Side-chain swaps in a nanobody against RimP

The nanobody is modelled on a largely hydrophobic surface of ribosome maturation factor RimP from Gemmatimonadota, where the N-terminal helix, the end of a second helix and neighboring strands come together. Every structure and every effect on binding described here is computed, and none is measured.

The target sequence, which may be one domain of the protein: MGADLLLGAVRRLVTDLGFELVEFLASGPPQHPAIQVRIDRPGSTPGHGATAEDCARTSRALESWLETEAGVGPRYQLQVSSPGIERPVRFPEHWRRYQGRTVVVTARGLRGHPKAVILEMPDEDHVRLRLPDGTEAQLALAMIKEALLQEETAAETRRKP

The starting nanobody: DVQLVESGGGLVQPGGSLRLSCAASGDGVGDLVYGWYRQAPGKQRELVATIFKGGGTNYADSVKGRFTISRDNAKNTVYLQMNSLRPEDTAVYYCNAADLFFFPDSPDYWGQGTLVTVSS

This is the structural model for those sequences.
């Protein structure tokens, strides 16, 4: 899918600017695609991440790259933003980083939106979760529609990792 | 209708070079984004290199500096020059083409693949 080809270049551009790509979504009609990019600063905390200026710099760099090196015409919408308090978990490296953390997950094969604990990634395409009933599930990342990182409570952060 | 035909695979010794070709035919092939993917036995397919309509390129870290993607728009052909080959580069290599923004209904196109074996 063309989104995979674009994702790699977008990630590199964002990384070269000194930021981390958190989310990349493309949608909308082919004549007016909408591109949503979320960035963060490495080592950020909730509420202390990428600034509006960081997003504006990234937006300008992405627009320039799209219109020159990618060869895209002018009919697209680009939005660059920081994540909110509930950070999306989209990429394998982020699933690994947040092992032990709680996510609210929407996925094929799961009922509702359970709060699950990230246990591990057995490979690049699967994650193992502990569900609220105490059972474990292994999901293909492709089956996960959305995973939002939940803020840690003080009690949980005092437990050994 | 777009068709992609890869060629140039073969057996090569470590440190050697190969050039893969992907000949594209059909309407609109000059406007597409092209990528090379590879799949080693028992592993998932991975994106190796991308070339965009405007000439921008992107590479996987594992091949950066060794592989070069290019395109010849007059011939509608995309190339992957592979230098300093290593045994871990052994895989079936696939050419892929897509329109960048036809989500989610955008078809992408795949060749049938060409085998590269790096062995002493």
């Amino acid at each position: 899918m063309g989104a995979d080809l674009l994702l790699g270049a977008v990630r590199r551009l964002v990384t070269d600017l000194g930021f981390e790509l958190v989310e990349f979504l493309a949608s909308g009609p082919p004549q007016h695609p909408a591109i949503q990019v979320r960035i963060d600063r490495p080592g950020s905390t909730p509420g202390h991440g990428a600034t509006a200026e960081d997003c504006a710099r990234t937006s300008r760099a992405l627009e320039s790259w799209l219109e020159t090196e990618a060869g895209v015409g002018p009919r697209y919408q680009l939005q660059v933003s920081s994540p909110g308090i509930e950070r999306p978990v989209r990429f394998p490296e982020h699933w690994r980083r947040y092992q032990g953390r709680t996510v609210v997950v929407t996925a094929r094969g799961l009922r509702g939106h359970p709060k699950a604990v990230i246990l591990e990634m057995p490979d690049e395409d699967h994650v193992r979760l502990r569900l609220p009933d105490g059972t474990e599930a292994q999901l293909a990342l492709a089956m996960i529609k959305e995973a939002l990182l939940q803020e840690e409570t003080a009690a949980e952060t005092r437990r050994k990792p | 209708d777009v068709q992609l035909v890869e060629s140039g695979g073969g057996l090569v010794q470590p440190g050697g070079s190969l050039r893969l070709s992907c000949a594209a035919s059909g309407d609109g092939v000059g406007d597409l984004v092209y990528g090379w993917y590879r799949q080693a036995p028992g592993k998932q397919r991975e994106l190796v290199a991308t070339i965009f309509k405007g000439g921008g390129t992107n590479y996987a870290d594992s091949v950066k500096g060794r592989f070069t993607i290019s395109r010849d728009n007059a011939k509608n052909t995309v190339y992957l020059q592979m230098n300093s080959l290593r045994p871990e580069d052994t895989a079936v290599y696939y050419c892929n083409a897509a329109d960048l923004f036809f989500f989610p209904d955008s078809p992408d196109y795949w060749g049938q693949g060409t085998l590269v074996t790096v062995s002493s």

Numbering runs sequentially along each chain and follows no antibody scheme. Each design is made from the best design so far and compared with it. Swapped residues always belong to the binder.

1. Gly35Phe/Thr50Trp enlarges two residues beside the target's Leu5, which Gly35 in CDR1 grazes and Thr50 in CDR2 rests against. The calculation strongly disfavors the pair. No reliable complex emerges, perhaps because two aromatic rings fill the space that Leu5 needs.

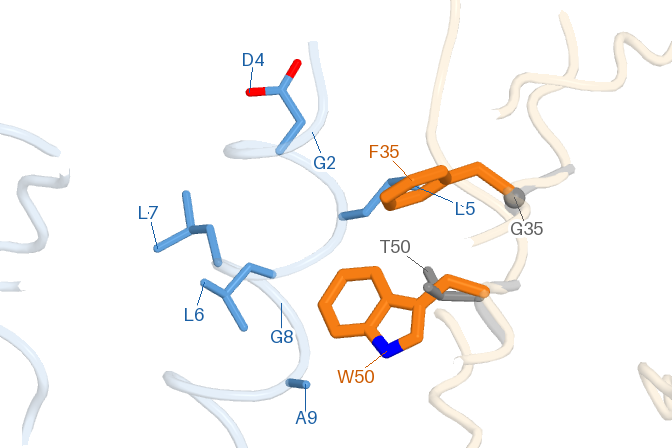
Gly35Phe/Thr50Trp is laid onto the earlier pose near target Leu5, with old side chains gray, new ones orange and target residues blue. Throughout, dashed lines are the polar contacts of just the one model drawn; the text counts only contacts that most of the models share.

2. Phe52Ile/Gly55Arg/Phe101Gln alters CDR2 and CDR3. Phe52 contacts the target's Leu5, Leu6, Ala9, Trp65 and Ala70, Gly55 makes a backbone hydrogen bond with target Glu69, and Phe101 lies against target Leu6, Pro33, Ile35 and Val72. This design comes out far behind in the prediction and cannot be placed with confidence. Losing two rings from a hydrophobic surface is a plausible cause, though the arginine may contribute.

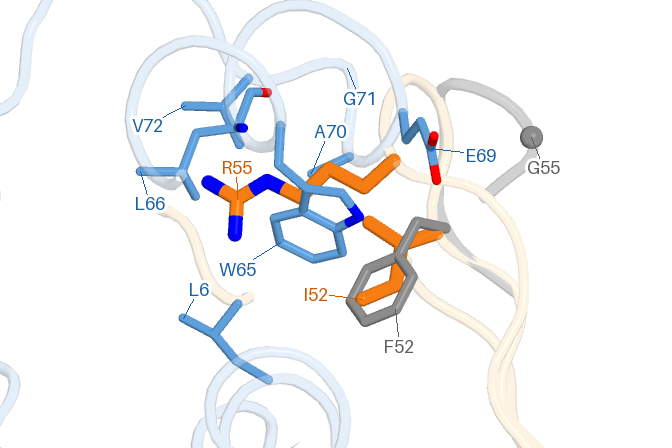
Phe52Ile and Gly55Arg are laid onto the earlier pose near target Leu6, Trp65, Glu69 and Ala70.

3. Gly35Val/Thr50Phe/Phe101Ile changes the two neighbors of target Leu5 and the ring that covers target Leu6, Pro33, Ile35 and Val72. It is far inferior by the score, and its position on RimP is uncertain. All three new side chains are nonpolar, which suggests that shape matters here as well as hydrophobicity.

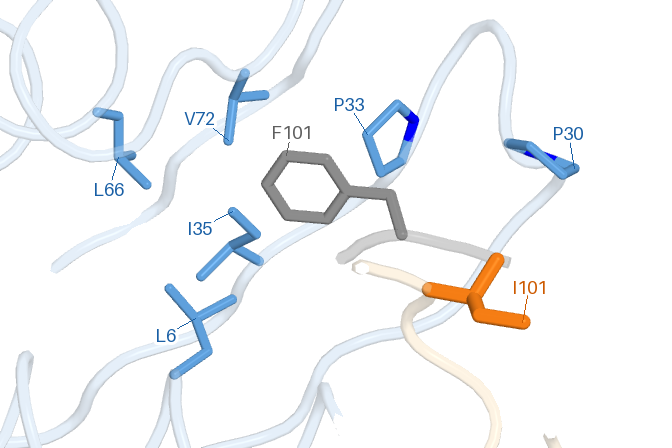
Phe101Ile is shown with target Leu6, Pro33, Ile35 and Val72.

4. Asn58Asp/Phe102Gly replaces a CDR2 asparagine that touches target Ala9 and hydrogen-bonds to target Arg12, along with a CDR3 ring that has no consistent contact. The pair is predicted to boost binding, and both swaps are carried forward. Asp58 packs against Ala9 and Arg12 and forms a salt bridge with the arginine. Gly102 brushes the target's first three residues, while binder Lys53 loses its backbone bond to target Ala70. Charge pairing is an attractive explanation, but removing an idle ring could also help.

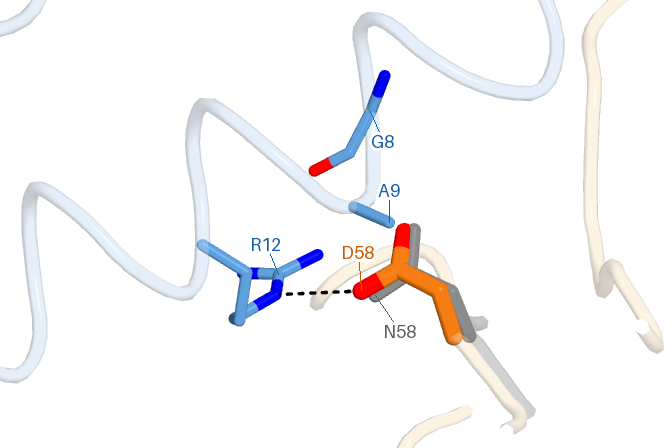
Asn58Asp is shown beside target Gly8, Ala9 and Arg12.

5. In Gly56Pro/Phe101Gly, the old glycine hydrogen-bonds through its backbone to target Glu69, and the old ring covers target Leu6, Ala26, Pro33, Ile35 and Val72. The swaps are expected to hurt badly. Pro56, which has no amide hydrogen to donate, only rests against Glu69, and binder Gly55 loses its bond there too. Gly101 merely skims target Gly71 and Gly73. New contacts from binder Leu100 and Phe103 apparently cannot make up for these losses.

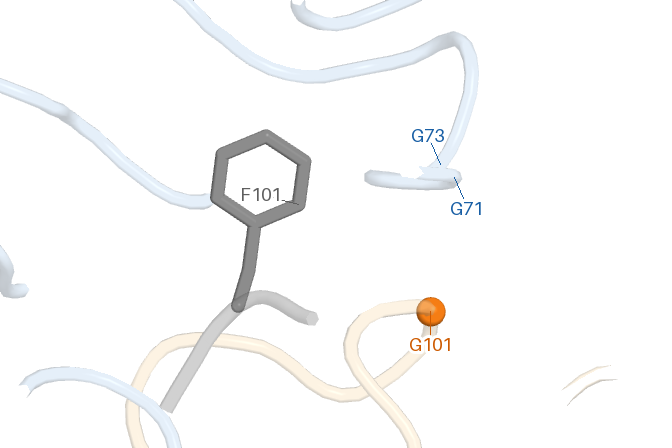
Phe101Gly is shown near target Gly71 and Gly73, with the old binder laid onto the new pose.

6. Gly56Ala/Asp58Gln changes the same glycine at target Glu69 and the aspartate paired with target Arg12. The prediction puts it far behind. Ala56 keeps one backbone bond to Glu69 and touches target Trp65. Gln58 still lies against Ala9 and Arg12, but the salt bridge is gone, as are the bonds from binder Tyr59 and Asp61 to Arg12. The weakened polar network probably matters, although the added methyl group may also strain the turn.

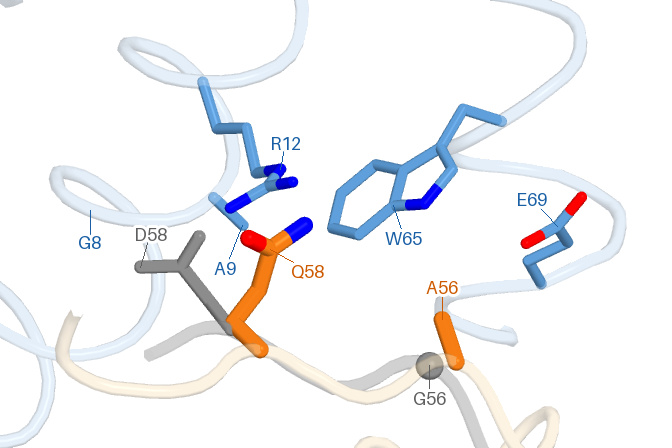
Gly56Ala/Asp58Gln is shown with target Ala9, Arg12, Trp65 and Glu69.

7. Thr50Leu/Lys53Trp replaces the threonine against target Leu5 and a CDR2 lysine that lightly touches target Ala70 and Gly71. The result is inferior by the score. Leu50 still meets Leu5 and Trp53 settles on Gly71, but binder Tyr37, Leu47 and Phe52 all lose their packing with Leu5. The longer side chain at position 50 may push Leu5 away from its other partners.

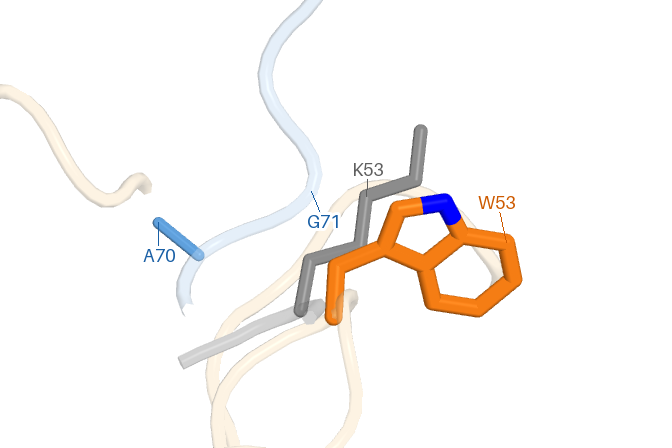
Lys53Trp is shown next to target Ala70 and Gly71.

8. Ala98Gly/Asp99Gly/Phe101His takes two CDR3 residues that graze the target's N-terminus, plus the ring on the hydrophobic patch around target Ile35. Predicted binding is sharply diminished. Both glycines brush target Leu5, and His101 leaves the patch for target Ala3 and Leu5. CDR2 shifts as well, with Gly55 and Gly56 giving up their backbone bonds to target Glu69 while Lys53 and Gly54 bond to it. A smaller, more polar ring on a looser loop probably holds the patch poorly.

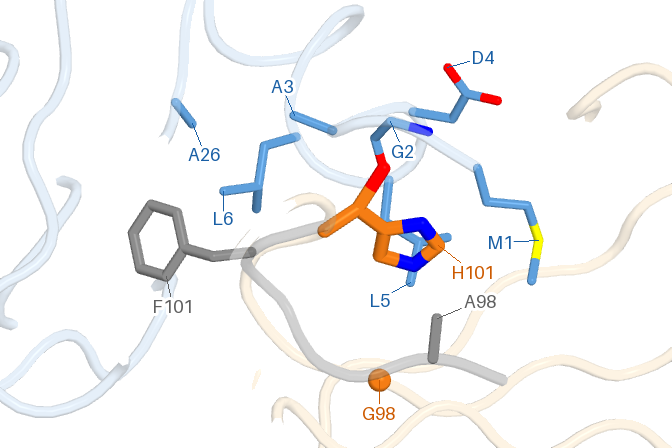
Phe101His and Ala98Gly are shown with target Ala3, Leu5, Leu6 and Ala26.

9. Gly55Thr/Gly56Asn/Gly102Ala adds side chains to the two glycines bonded to target Glu69 and to the one brushing the target's N-terminus. It is heavily disfavored by the calculation, which finds no dependable placement. The CDR2 turn may need backbone angles that glycine adopts most easily.

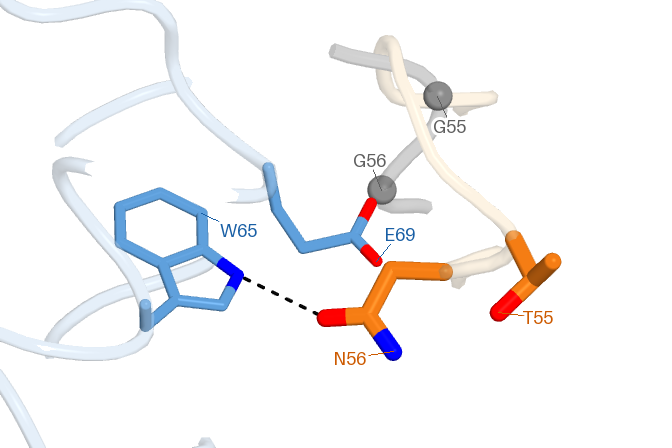
Gly55Thr and Gly56Asn are shown near target Trp65 and Glu69.

10. Tyr59His/Phe103Tyr changes a CDR2 residue whose backbone bonds to target Arg12 and a CDR3 ring lying on target Ser27, Gly28 and Pro30. This design comes out ahead in the prediction and becomes the best design so far. His59 has no lasting contact, and Tyr103 keeps only Pro30, so the contacts do not explain the gain.

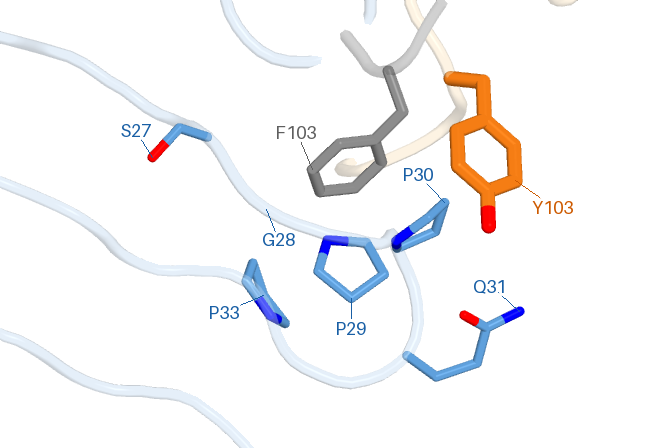
Phe103Tyr is shown beside target Ser27, Gly28 and Pro30.

11. Val29Phe/Gly54Lys/Asp99Gly involves a CDR1 valine with no steady contact, a CDR2 glycine backbone-bonded to target Glu69, and an aspartate grazing target Gly2. The calculation favors it, and all three swaps are kept. Lys54 retains the backbone bond, packs along target Thr68, Glu69 and Gly71, and hydrogen-bonds to the backbone of target Glu67. Phe29 stays off the target, Gly99 still grazes Gly2, and binder Tyr103 lets go of target Pro30. The lysine is the likeliest contributor, since its amine suits the exposed carbonyls at the acidic end of a helix, but it is not tested alone.

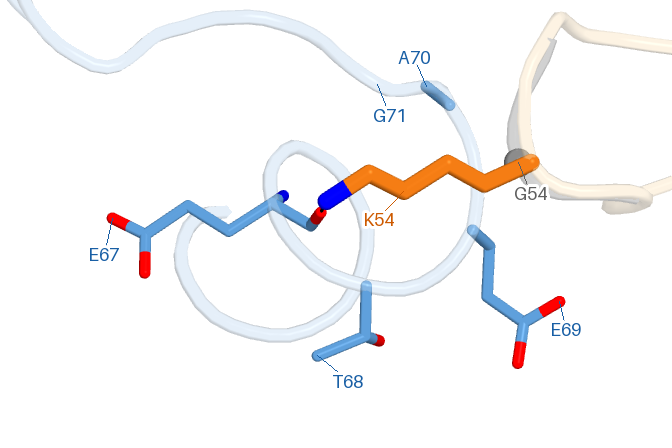
Gly54Lys is shown along target Glu67, Thr68, Glu69 and Gly71.

12. Phe52Trp/Gly55Tyr/Asp108Trp replaces the ring between the target's two helices, a glycine now only brushing target Glu69, and a CDR3 aspartate grazing target Met1. The combination is expected to hurt greatly, and the model gives no trustworthy complex. Crowding around CDR2 is a reasonable guess.

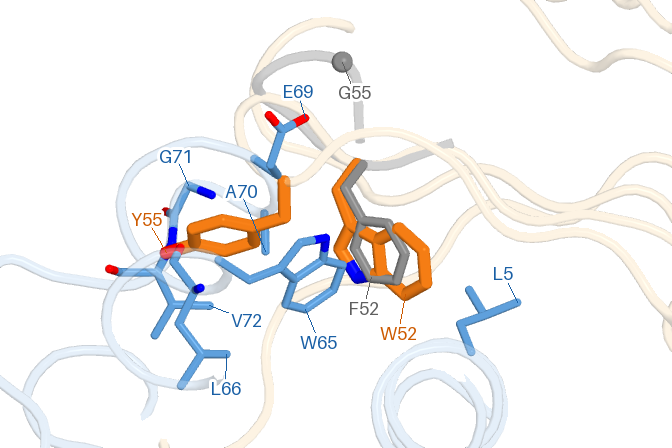
Phe52Trp and Gly55Tyr are laid onto the earlier pose near target Leu5, Trp65, Glu69 and Ala70.

13. Phe52Tyr/Lys54Ala/Asp108Glu changes that same ring, the lysine reaching to target Glu67, and the aspartate near target Met1. By the score it is far inferior. Tyr52 hydrogen-bonds to the backbone of target Leu5 but no longer packs against Leu5 or Ala9. Ala54 only touches Glu69, without either of the lysine's bonds, and Glu108 still grazes Met1. Binder Tyr103 gains backbone partners in target Ser27 and Gly28. The new hydrogen bonds seem a poor trade for what CDR2 loses.

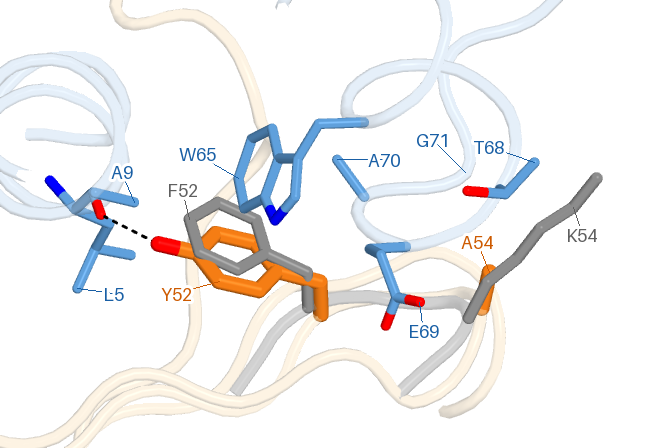
Phe52Tyr and Lys54Ala are shown with target Leu5, Ala9, Trp65 and Glu69.

14. Phe52Tyr/Gly56Ile adds a hydroxyl to the ring between the target's helices and a branched side chain to the glycine bonded to target Glu69. It is predicted to diminish binding severely, and no convincing arrangement is found. Lys54 is present this time, so the fault may lie with a polar group in a nonpolar site, a strained turn, or both.

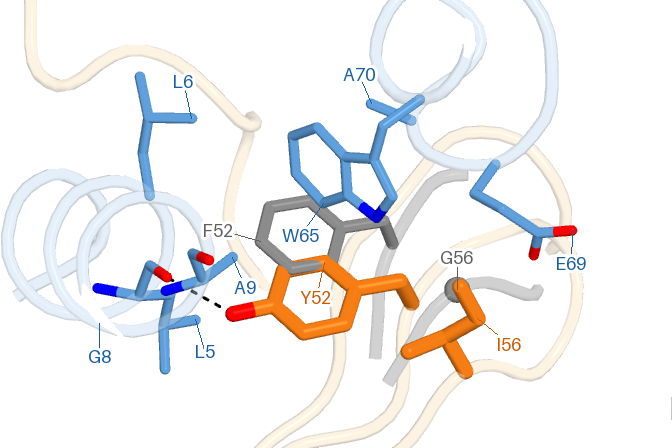
Phe52Tyr/Gly56Ile is shown with target Leu5, Leu6, Trp65 and Glu69.

15. Phe29Val/Lys54Gly/Asp105Gly restores two starting residues and removes a CDR3 aspartate. Of the three, only Lys54 has steady contacts, along the target's helix end. The design comes out behind in the prediction. Gly54 keeps the backbone bond to target Glu69 but loses the side-chain contacts, while binder Gly56, Leu100 and Tyr103 each gain a contact. This supports a role for the lysine, without excluding effects from positions 29 and 105.

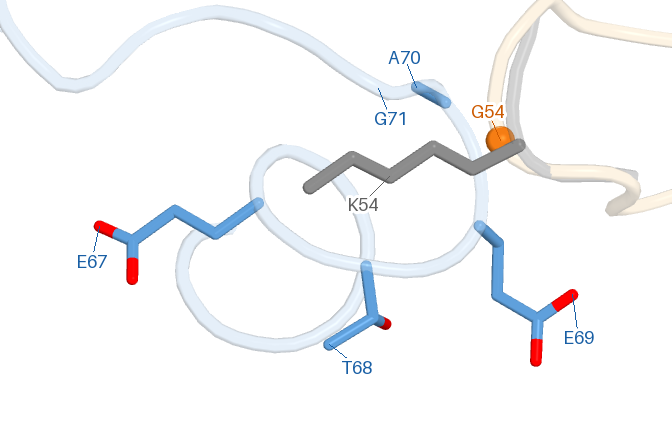
Lys54Gly is shown beside target Glu67, Thr68, Glu69 and Gly71.

The best overall is design 11, which carries Val29Phe/Gly54Lys/Asn58Asp/Tyr59His/Asp99Gly/Phe102Gly/Phe103Tyr. It is far superior to the start by the score, and its interface is predicted with confidence.

Its sequence is: DVQLVESGGGLVQPGGSLRLSCAASGDGFGDLVYGWYRQAPGKQRELVATIFKKGGTDHADSVKGRFTISRDNAKNTVYLQMNSLRPEDTAVYYCNAAGLFGYPDSPDYWGQGTLVTVSS

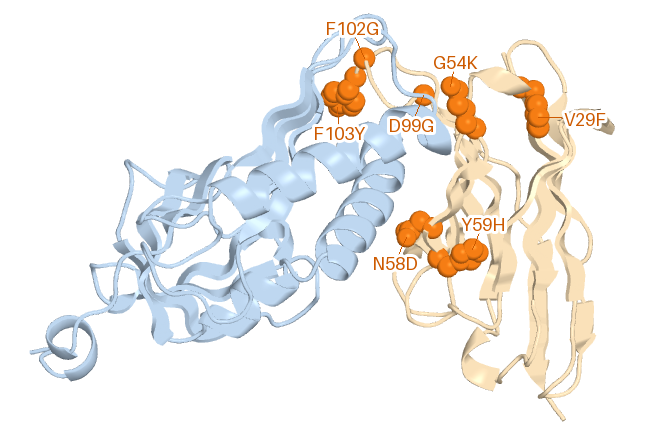
The final complex shows the target in pale blue and the binder in pale orange, with side chains that differ from the start as orange spheres.

For this surface of RimP, the predictions favor two phenylalanines on the binder: Phe52 between the helices, and Phe101 on target Leu6, Ala26, Pro33, Ile35 and Val72. Target Leu5 fits among binder Val33, Tyr37, Leu47, Thr50 and Phe52, with positions 35 and 50 kept small. At the helix end around target Glu69, the favored arrangement is a long, positive Lys54 followed by glycines at 55 and 56. Near target Arg12 it is an acidic Asp58, although the final model shows packing there without the earlier salt bridge.

The changes to avoid are replacing either phenylalanine, adding bulk beside target Leu5, and putting side chains on binder Gly55 or Gly56. Every design that does so falls behind in the prediction, but the swaps always come in groups, so the share of any single one remains an inference.